Student: The target is a META domain-containing protein from Roseovarius: MKELAAIIAALLSLNTCQKDETVTAYGGMGSWQLSKVSNTQVQQNIVLQLGAHGDVSVITPCTVMTARQIAPYPWFQLDDVREYSRNCPPTSVDTRAVSTIRRATLVEVVGDVLILSTDNDFDLEFSRRN

The starting minibinder is: SEREEIDELIRELEELLAKYRFNPRMRDILRNIAPLLEQARRMLKGPDNPRDFRRLRKVLSRMVKQFEKLLEKEEEEEEDDD

Structure prediction before any mutation:
Amino acid sequence: MKELAAIIAALLSLNTCQKDETVTAYGGMGSWQLSKVSNTQVQQNIVLQLGAHGDVSVITPCTVMTARQIAPYPWFQLDDVREYSRNCPPTSVDTRAVSTIRRATLVEVVGDVLILSTDNDFDLEFSRRN
Amino acid sequence: SEREEIDELIRELEELLAKYRFNPRMRDILRNIAPLLEQARRMLKGPDNPRDFRRLRKVLSRMVKQFEKLLEKEEEEEEDDD
Repeated sequence: MKELAAIIAALLSLNTCQKDETVTAYGGMGSWQLSKVSNTQVQQNIVLQLGAHGDVSVITPCTVMTARQIAPYPWFQLDDVREYSRNCPPTSVDTRAVSTIRRATLVEVVGDVLILSTDNDFDLEFSRRN
Repeated sequence: SEREEIDELIRELEELLAKYRFNPRMRDILRNIAPLLEQARRMLKGPDNPRDFRRLRKVLSRMVKQFEKLLEKEEEEEEDDD
């Protein structure tokens, strides 16, 4: 009886668990403030939000991007990207940060530090908000 | 080799996990690292993928550095508490 109940419980756990394998499940959940671009401190108010089911938002003073993270950790790949801009200068840090986040392919989180990297090793470092 | 470098980084992180497994300040961080190490070991059992191995080595190397920074910060806080 106990062995059968344990087997049924294990099977139910497998059937009901859709494991989120994105960085959100491994310390990435929440809001992240951009702090460095290629090791240089920045002051712009650029926020990356990582949520359940791969939800991704990037919020800047002039641009909001929404997307869905589809790659398992440590990989990073956005799908369904939508951008909503209000007169961003084309060379602004906001525009470059959003563009770089769209091109990121690698993510890592240790504690309160999150780093996104592109294939050519361009890094964005974020600090956890809250 | 790159496989050997990745293996060494995994071992270093596993040693840190074992050493600090009961530290309450480190527990959530260590819990989040362990699944990545399991994935990294699975990748090492698979075929050569030089691009993915280079990127994995980059992640693991930076994790070691970030964890060492956290340990230095925790040691400073312990000194201030005394």

Tutor: Every structure and binding effect here is computed rather than measured, so read each as a prediction.

Student: The binder's Ile29, in helix 2, rests against the target's Gly111. Say we engineer in Ile29Leu. Predicted gain, loss, or no real change in binding?

Tutor: A large loss, with no reliable placement on the target. Leucine is the same size but branches farther from the backbone, so shape may matter here. We keep Ile29.

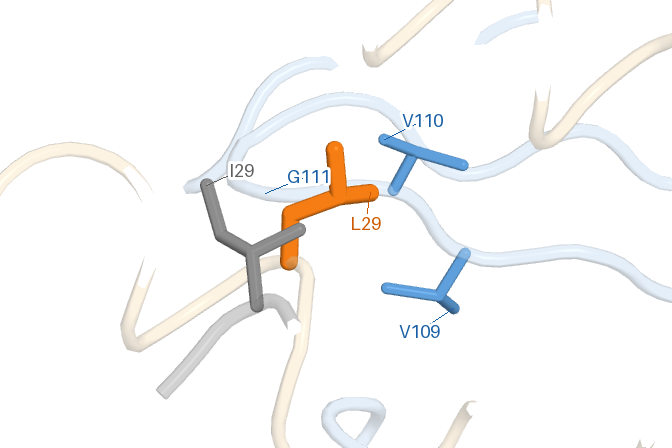
Ile29Leu laid onto the earlier pose near target Val110 and Gly111, with the old side chain gray, the new one orange and target residues blue. The close-ups each come from a single predicted structure, whose polar contacts are dashed; the text goes by what most predictions agree on, which may be fewer bonds.

Student: The binder's Val59, in helix 3, sits against target Pro74 and Leu106. Is Val59Ser predicted to strengthen or weaken binding?

Tutor: Predicted to weaken it. Serine hydrogen-bonds to target Glu108 but loses both nonpolar contacts, and the binder's Arg51 loses its salt bridge to Asp119. The new bond probably cannot repay the lost packing, so valine stays.

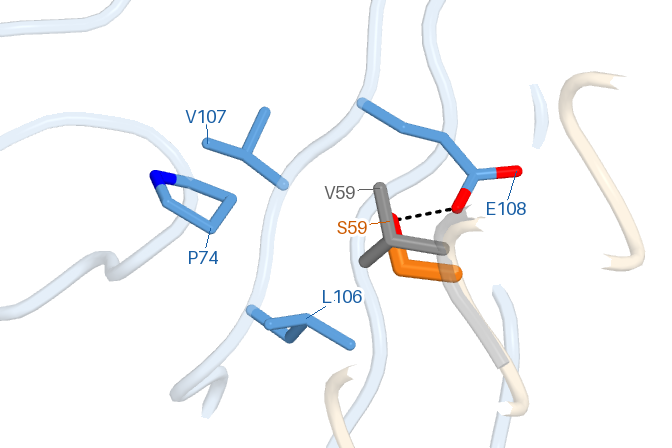
Val59Ser near target Pro74, Leu106 and Glu108.

Student: In binder helix 2, Gln39 hydrogen-bonds to the backbone of target Tyr73. Would Gln39Arg be a step backward?

Tutor: No, a predicted step forward. Arginine keeps that bond and adds a salt bridge to target Glu21, which its length and positive charge likely make possible. This becomes the best design so far.

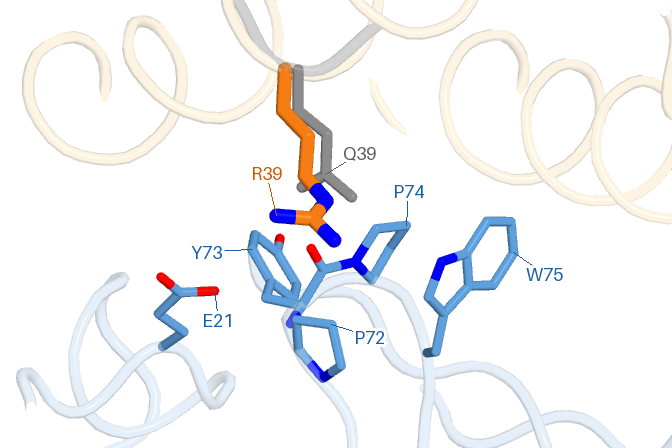
Gln39Arg near target Glu21 and Tyr73.

Student: In helix 3, our Arg55 lies against target Trp75 and Leu106 and hydrogen-bonds to the Thr105 backbone, while our Gln66 touches Val110. Is predicted binding better after Arg55Gln+Gln66Trp, or not?

Tutor: It's worse. Trp66 reaches Val110, Val113 and Ile115. Gln55 keeps Leu106 and hydrogen-bonds to Asp119, but gives up Trp75 and Thr105. That loss may outweigh the added packing, though the tryptophan could also be at fault. We keep neither.

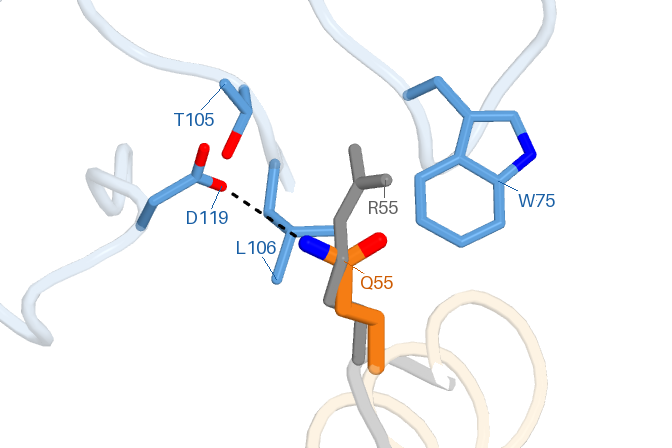
Arg55Gln near target Trp75, Thr105, Leu106 and Asp119.

Student: The binder's Leu36, in helix 2, meets target Tyr73 and Pro74. Its Lys58, in helix 3, touches Leu106 and forms salt bridges with Asp121 and Asp123. Is complex formation favoured or disfavoured by Leu36Thr+Lys58Ala?

Tutor: Strongly disfavoured in the prediction, so both are dropped. Thr36 holds only Pro74, Ala58 makes no lasting contact, and our Val59 slips off Pro74. Lost packing and lost charge pairing could each contribute.

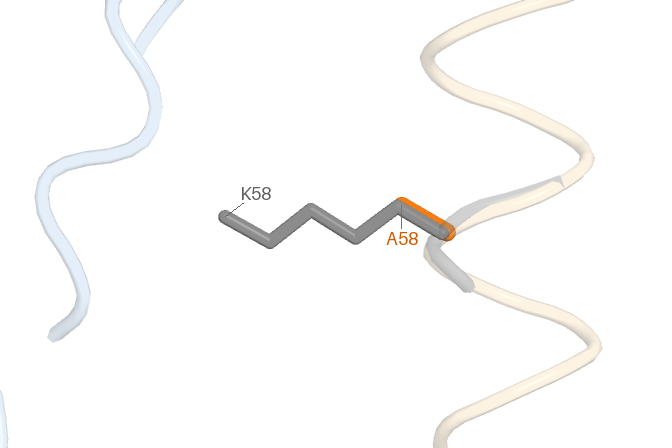
Lys58Ala, with the old binder laid onto the new pose and no target residue close enough to draw.

Student: Back to our Ile29, against target Gly111. Is Ile29Val an improvement over the best design so far?

Tutor: No, it's predicted to be on par, and Ile29 stays. Valine only grazes Val110 and Gly111. Like isoleucine, it branches right beside the backbone, which may explain why it is tolerated when leucine is not.

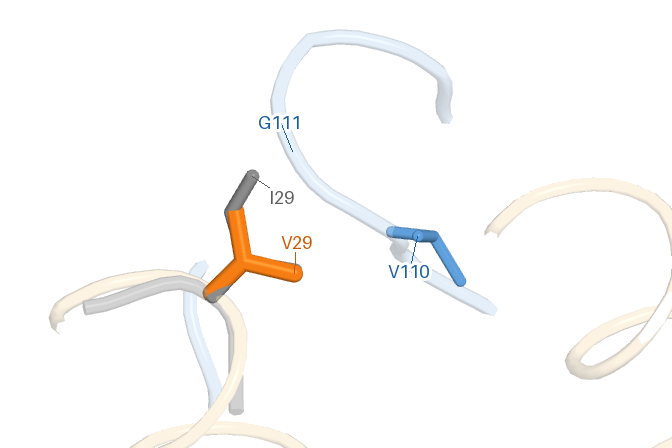
Ile29Val near target Val110 and Gly111.

Student: Say we put Val59Ala into the binder, where valine meets target Pro74 and Leu106. Gain, loss, or no real change?

Tutor: A predicted loss. Alanine keeps Leu106 but not Pro74, and although our Arg55 gains a salt bridge to Asp119, the swap is set aside. Like serine, alanine seems too small to fill the space.

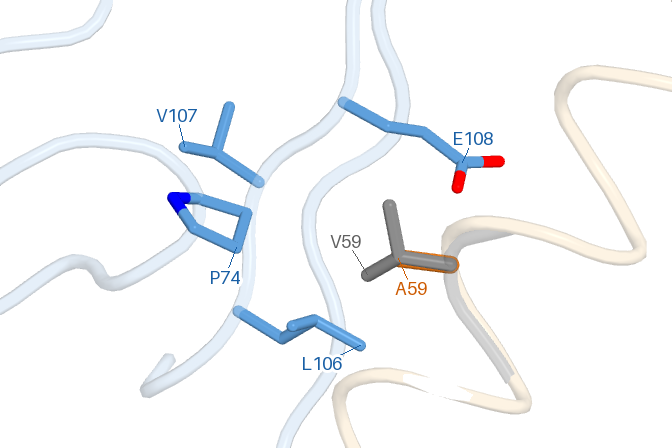
Val59Ala near target Pro74 and Leu106.

Student: Our Asn32, in helix 2, leans on target Tyr26, and our Gln66 on Val110. Should Asn32Ala+Gln66Asn strengthen or weaken binding?

Tutor: It's predicted to weaken it greatly, and no dependable bound arrangement emerges. Both side chains get shorter and might no longer reach their partners, but the blame cannot be divided. Neither goes forward.

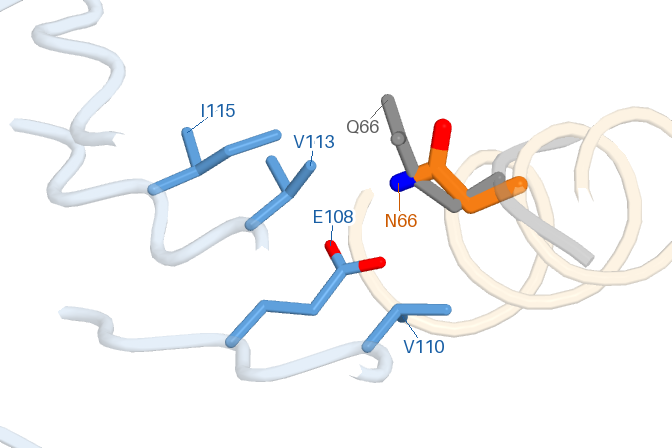
Gln66Asn near target Val110, Val113 and Ile115.

Student: Would Asn32Phe alone, at that same contact with target Tyr26, be a step backward?

Tutor: No, the prediction is more like standing still. The ring lies against Tyr26 and Gly27, but the extra contact brings no clear benefit, so Asn32 remains.

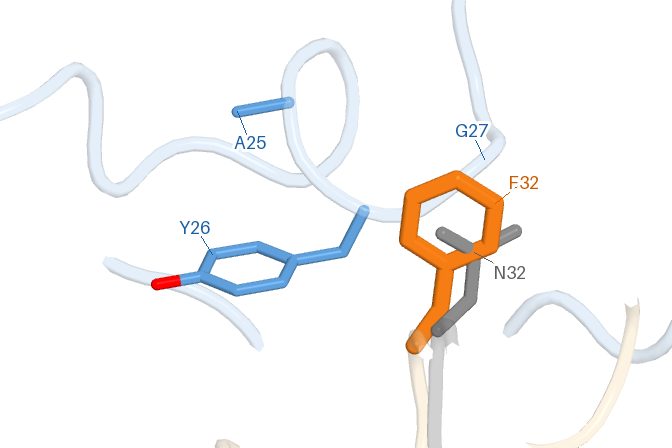
Asn32Phe near target Tyr26 and Gly27.

Student: Our Leu36 touches target Tyr73 and Pro74, and our Gln66 touches Val110. Is predicted binding better after Leu36Phe+Gln66Leu, or not?

Tutor: Better, yes. Phe36 adds Tyr26 to the leucine's old partners, and Leu66 covers Val113 as well as Val110, though our Lys58 leaves Leu106. An aromatic ring among tyrosines and a leucine among valines both plausibly bury more nonpolar surface. The credit is shared, and the pair joins Arg39 in the best design so far.

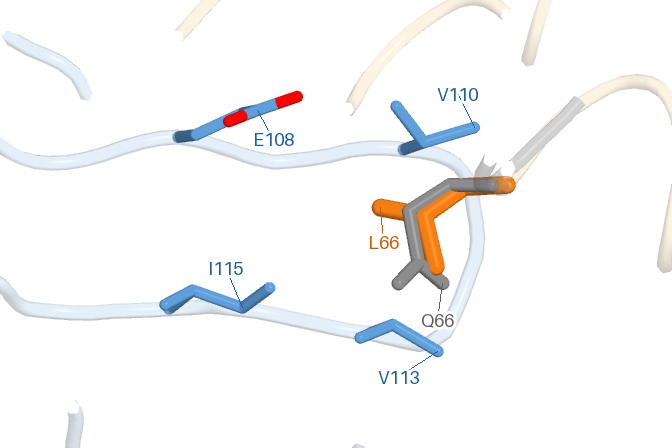
Gln66Leu near target Val110, Val113 and Ile115.

Student: Our Val59 now contacts target Pro74, Leu106 and Glu108, while Phe67, also in helix 3, just brushes Val110. Is complex formation favoured or disfavoured by Val59Thr+Phe67Leu?

Tutor: Predicted to be heavily disfavoured. Leu67 settles against Val110, but Thr59 retains only Glu108. Our Phe36 loses Tyr26, and our Asp52 and Arg55 lose Trp75, despite new polar contacts from Arg55. Threonine is valine's shape with a hydroxyl, so polarity may be unwelcome here, although Leu67 could contribute. Both are discarded.

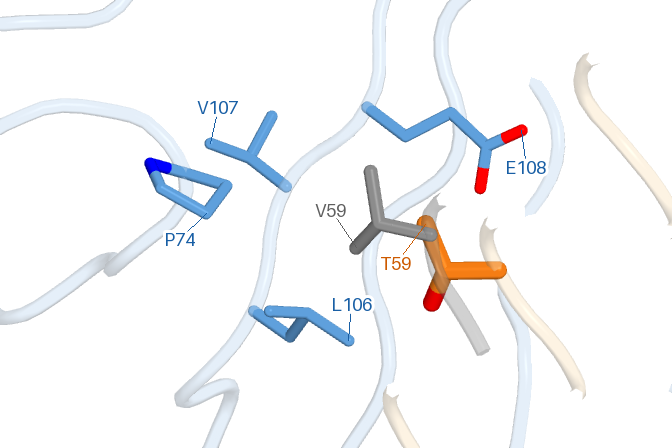
Val59Thr near target Pro74, Leu106 and Glu108.

Student: The binder's Pro35, in helix 2, rests on target Tyr26. Is Pro35Ala an improvement over the best design so far?

Tutor: Yes, a predicted improvement, and we carry it forward. Alanine still touches Tyr26, while our Arg55 gains a hydrogen bond to Thr105 and our Met63 shifts from Val110 to Glu108. The local contact doesn't explain the gain. Alanine restores the backbone hydrogen-bond donor that proline lacks, so it may steady the helix.

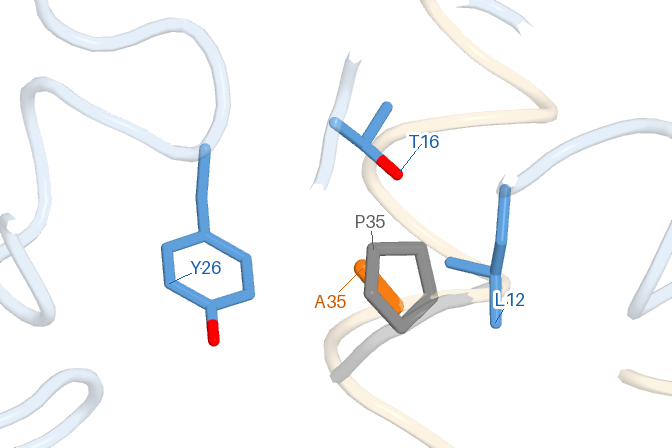
Pro35Ala near target Tyr26, with the old binder laid onto the new pose.

Student: Say we try Ile29Thr, where our isoleucine meets target Gly111. Gain, loss, or no real change?

Tutor: No real change is predicted, so we keep Ile29. Threonine only skims Val110 and Gly111, and our Met63 regains Val110. Threonine also branches beside the backbone, suggesting that shape matters more than greasiness here.

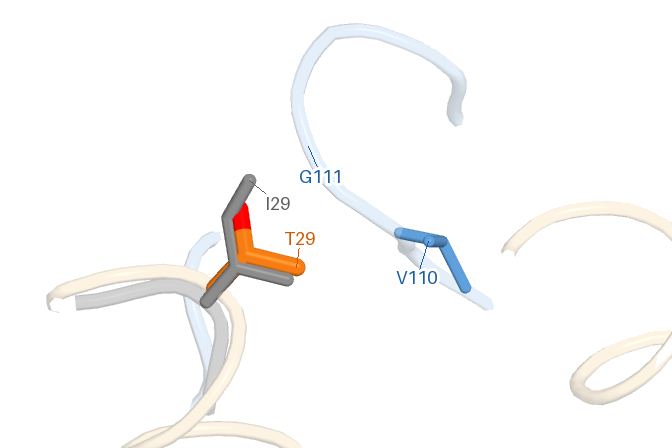
Ile29Thr near target Val110 and Gly111.

Student: In this design, our Val59 still meets target Pro74, Leu106 and Glu108. Is Val59Ala now expected to strengthen or weaken binding?

Tutor: To weaken it, this time sharply. Alanine holds only Glu108. Our Asn32 and Arg39 gain contacts, but Phe36 loses Tyr26, and Asp52 and Arg55 lose Trp75, as in the Thr59 candidate. Valine stays, and it appears to help seat both helices.

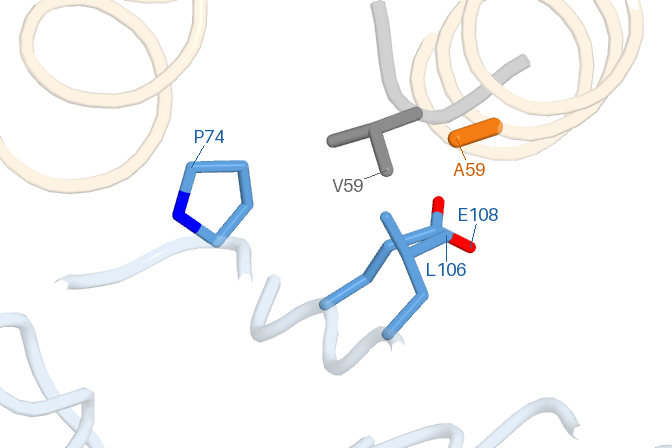
Val59Ala near target Pro74, Leu106 and Glu108.

Student: Our Asn32 touches target Tyr26, while Glu76, in helix 3, has no persistent partner on the target. Would Asn32Tyr+Glu76Ala be a step backward?

Tutor: No, predicted binding stands still, and neither is kept. Tyr32 spreads over Ala25, Tyr26 and Gly27, and Ala76 makes no lasting contact either. As with phenylalanine, a ring here seems to fit without helping.

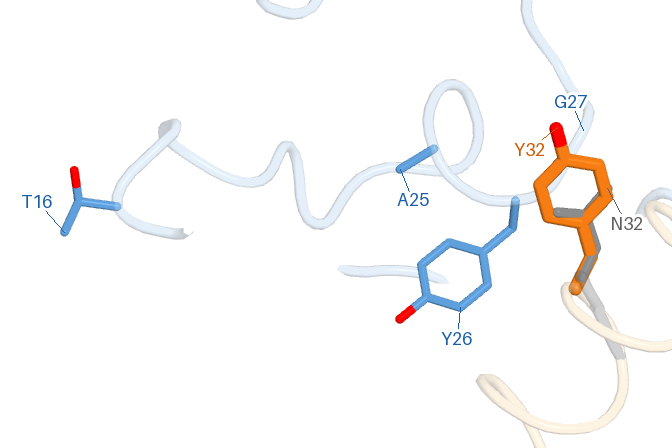
Asn32Tyr near target Ala25, Tyr26 and Gly27.

Student: With our Ile29 on target Gly111 and our Asn32 on Tyr26, is predicted binding better after Ile29Thr+Asn32Tyr, or not?

Tutor: Not better; essentially unchanged, so we leave both out. Thr29 lightly brushes Val110 and Gly111, Tyr32 covers Ala25, Tyr26 and Gly27, and our Met63 regains Val110. The swaps appear no more useful together than apart.

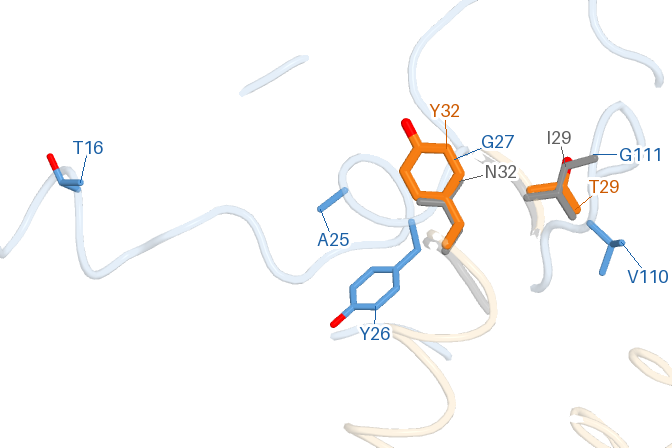
Ile29Thr+Asn32Tyr near target Ala25, Tyr26, Gly27, Val110 and Gly111.

Student: Which design comes out best overall?

Tutor: The one carrying Pro35Ala+Leu36Phe+Gln39Arg+Gln66Leu, predicted to bind far better than the start, with a confidently modelled interface: SEREEIDELIRELEELLAKYRFNPRMRDILRNIAAFLERARRMLKGPDNPRDFRRLRKVLSRMVKLFEKLLEKEEEEEEDDD

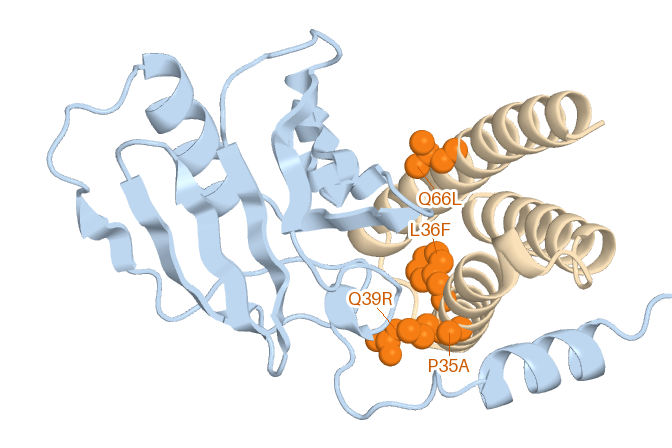
The final complex, with the target pale blue, the binder pale orange and the side chains that differ from the start as orange spheres.

Student: So what does this target want from a binder?

Tutor: The predictions favor nonpolar packing bordered by positive charges. Binder position 59 wants valine against target Pro74 and Leu106. Phe36 among Tyr26, Tyr73 and Pro74, and Leu66 on Val110, Val113 and Ile115, are favoured as a pair. Position 35 prefers alanine to proline, and position 39 prefers arginine, which reaches Glu21.

Along binder helix 3, Arg51 pairs with target Asp119, Lys58 with Asp121 and Asp123, and Arg62 with Glu108 and Asp123, while Arg55 holds Trp75 and Thr105. These look worth keeping, though none is tested by a swap of its own.

Position 29 accepts isoleucine, valine or threonine, and an aromatic ring at 32 adds contact without predicted benefit. The predictions argue against leucine at 29 and smaller or polar residues at 59. Less certainly, since those swaps come in pairs, they also argue against shortening the side chains at 32, 36, 55, 58 or 66.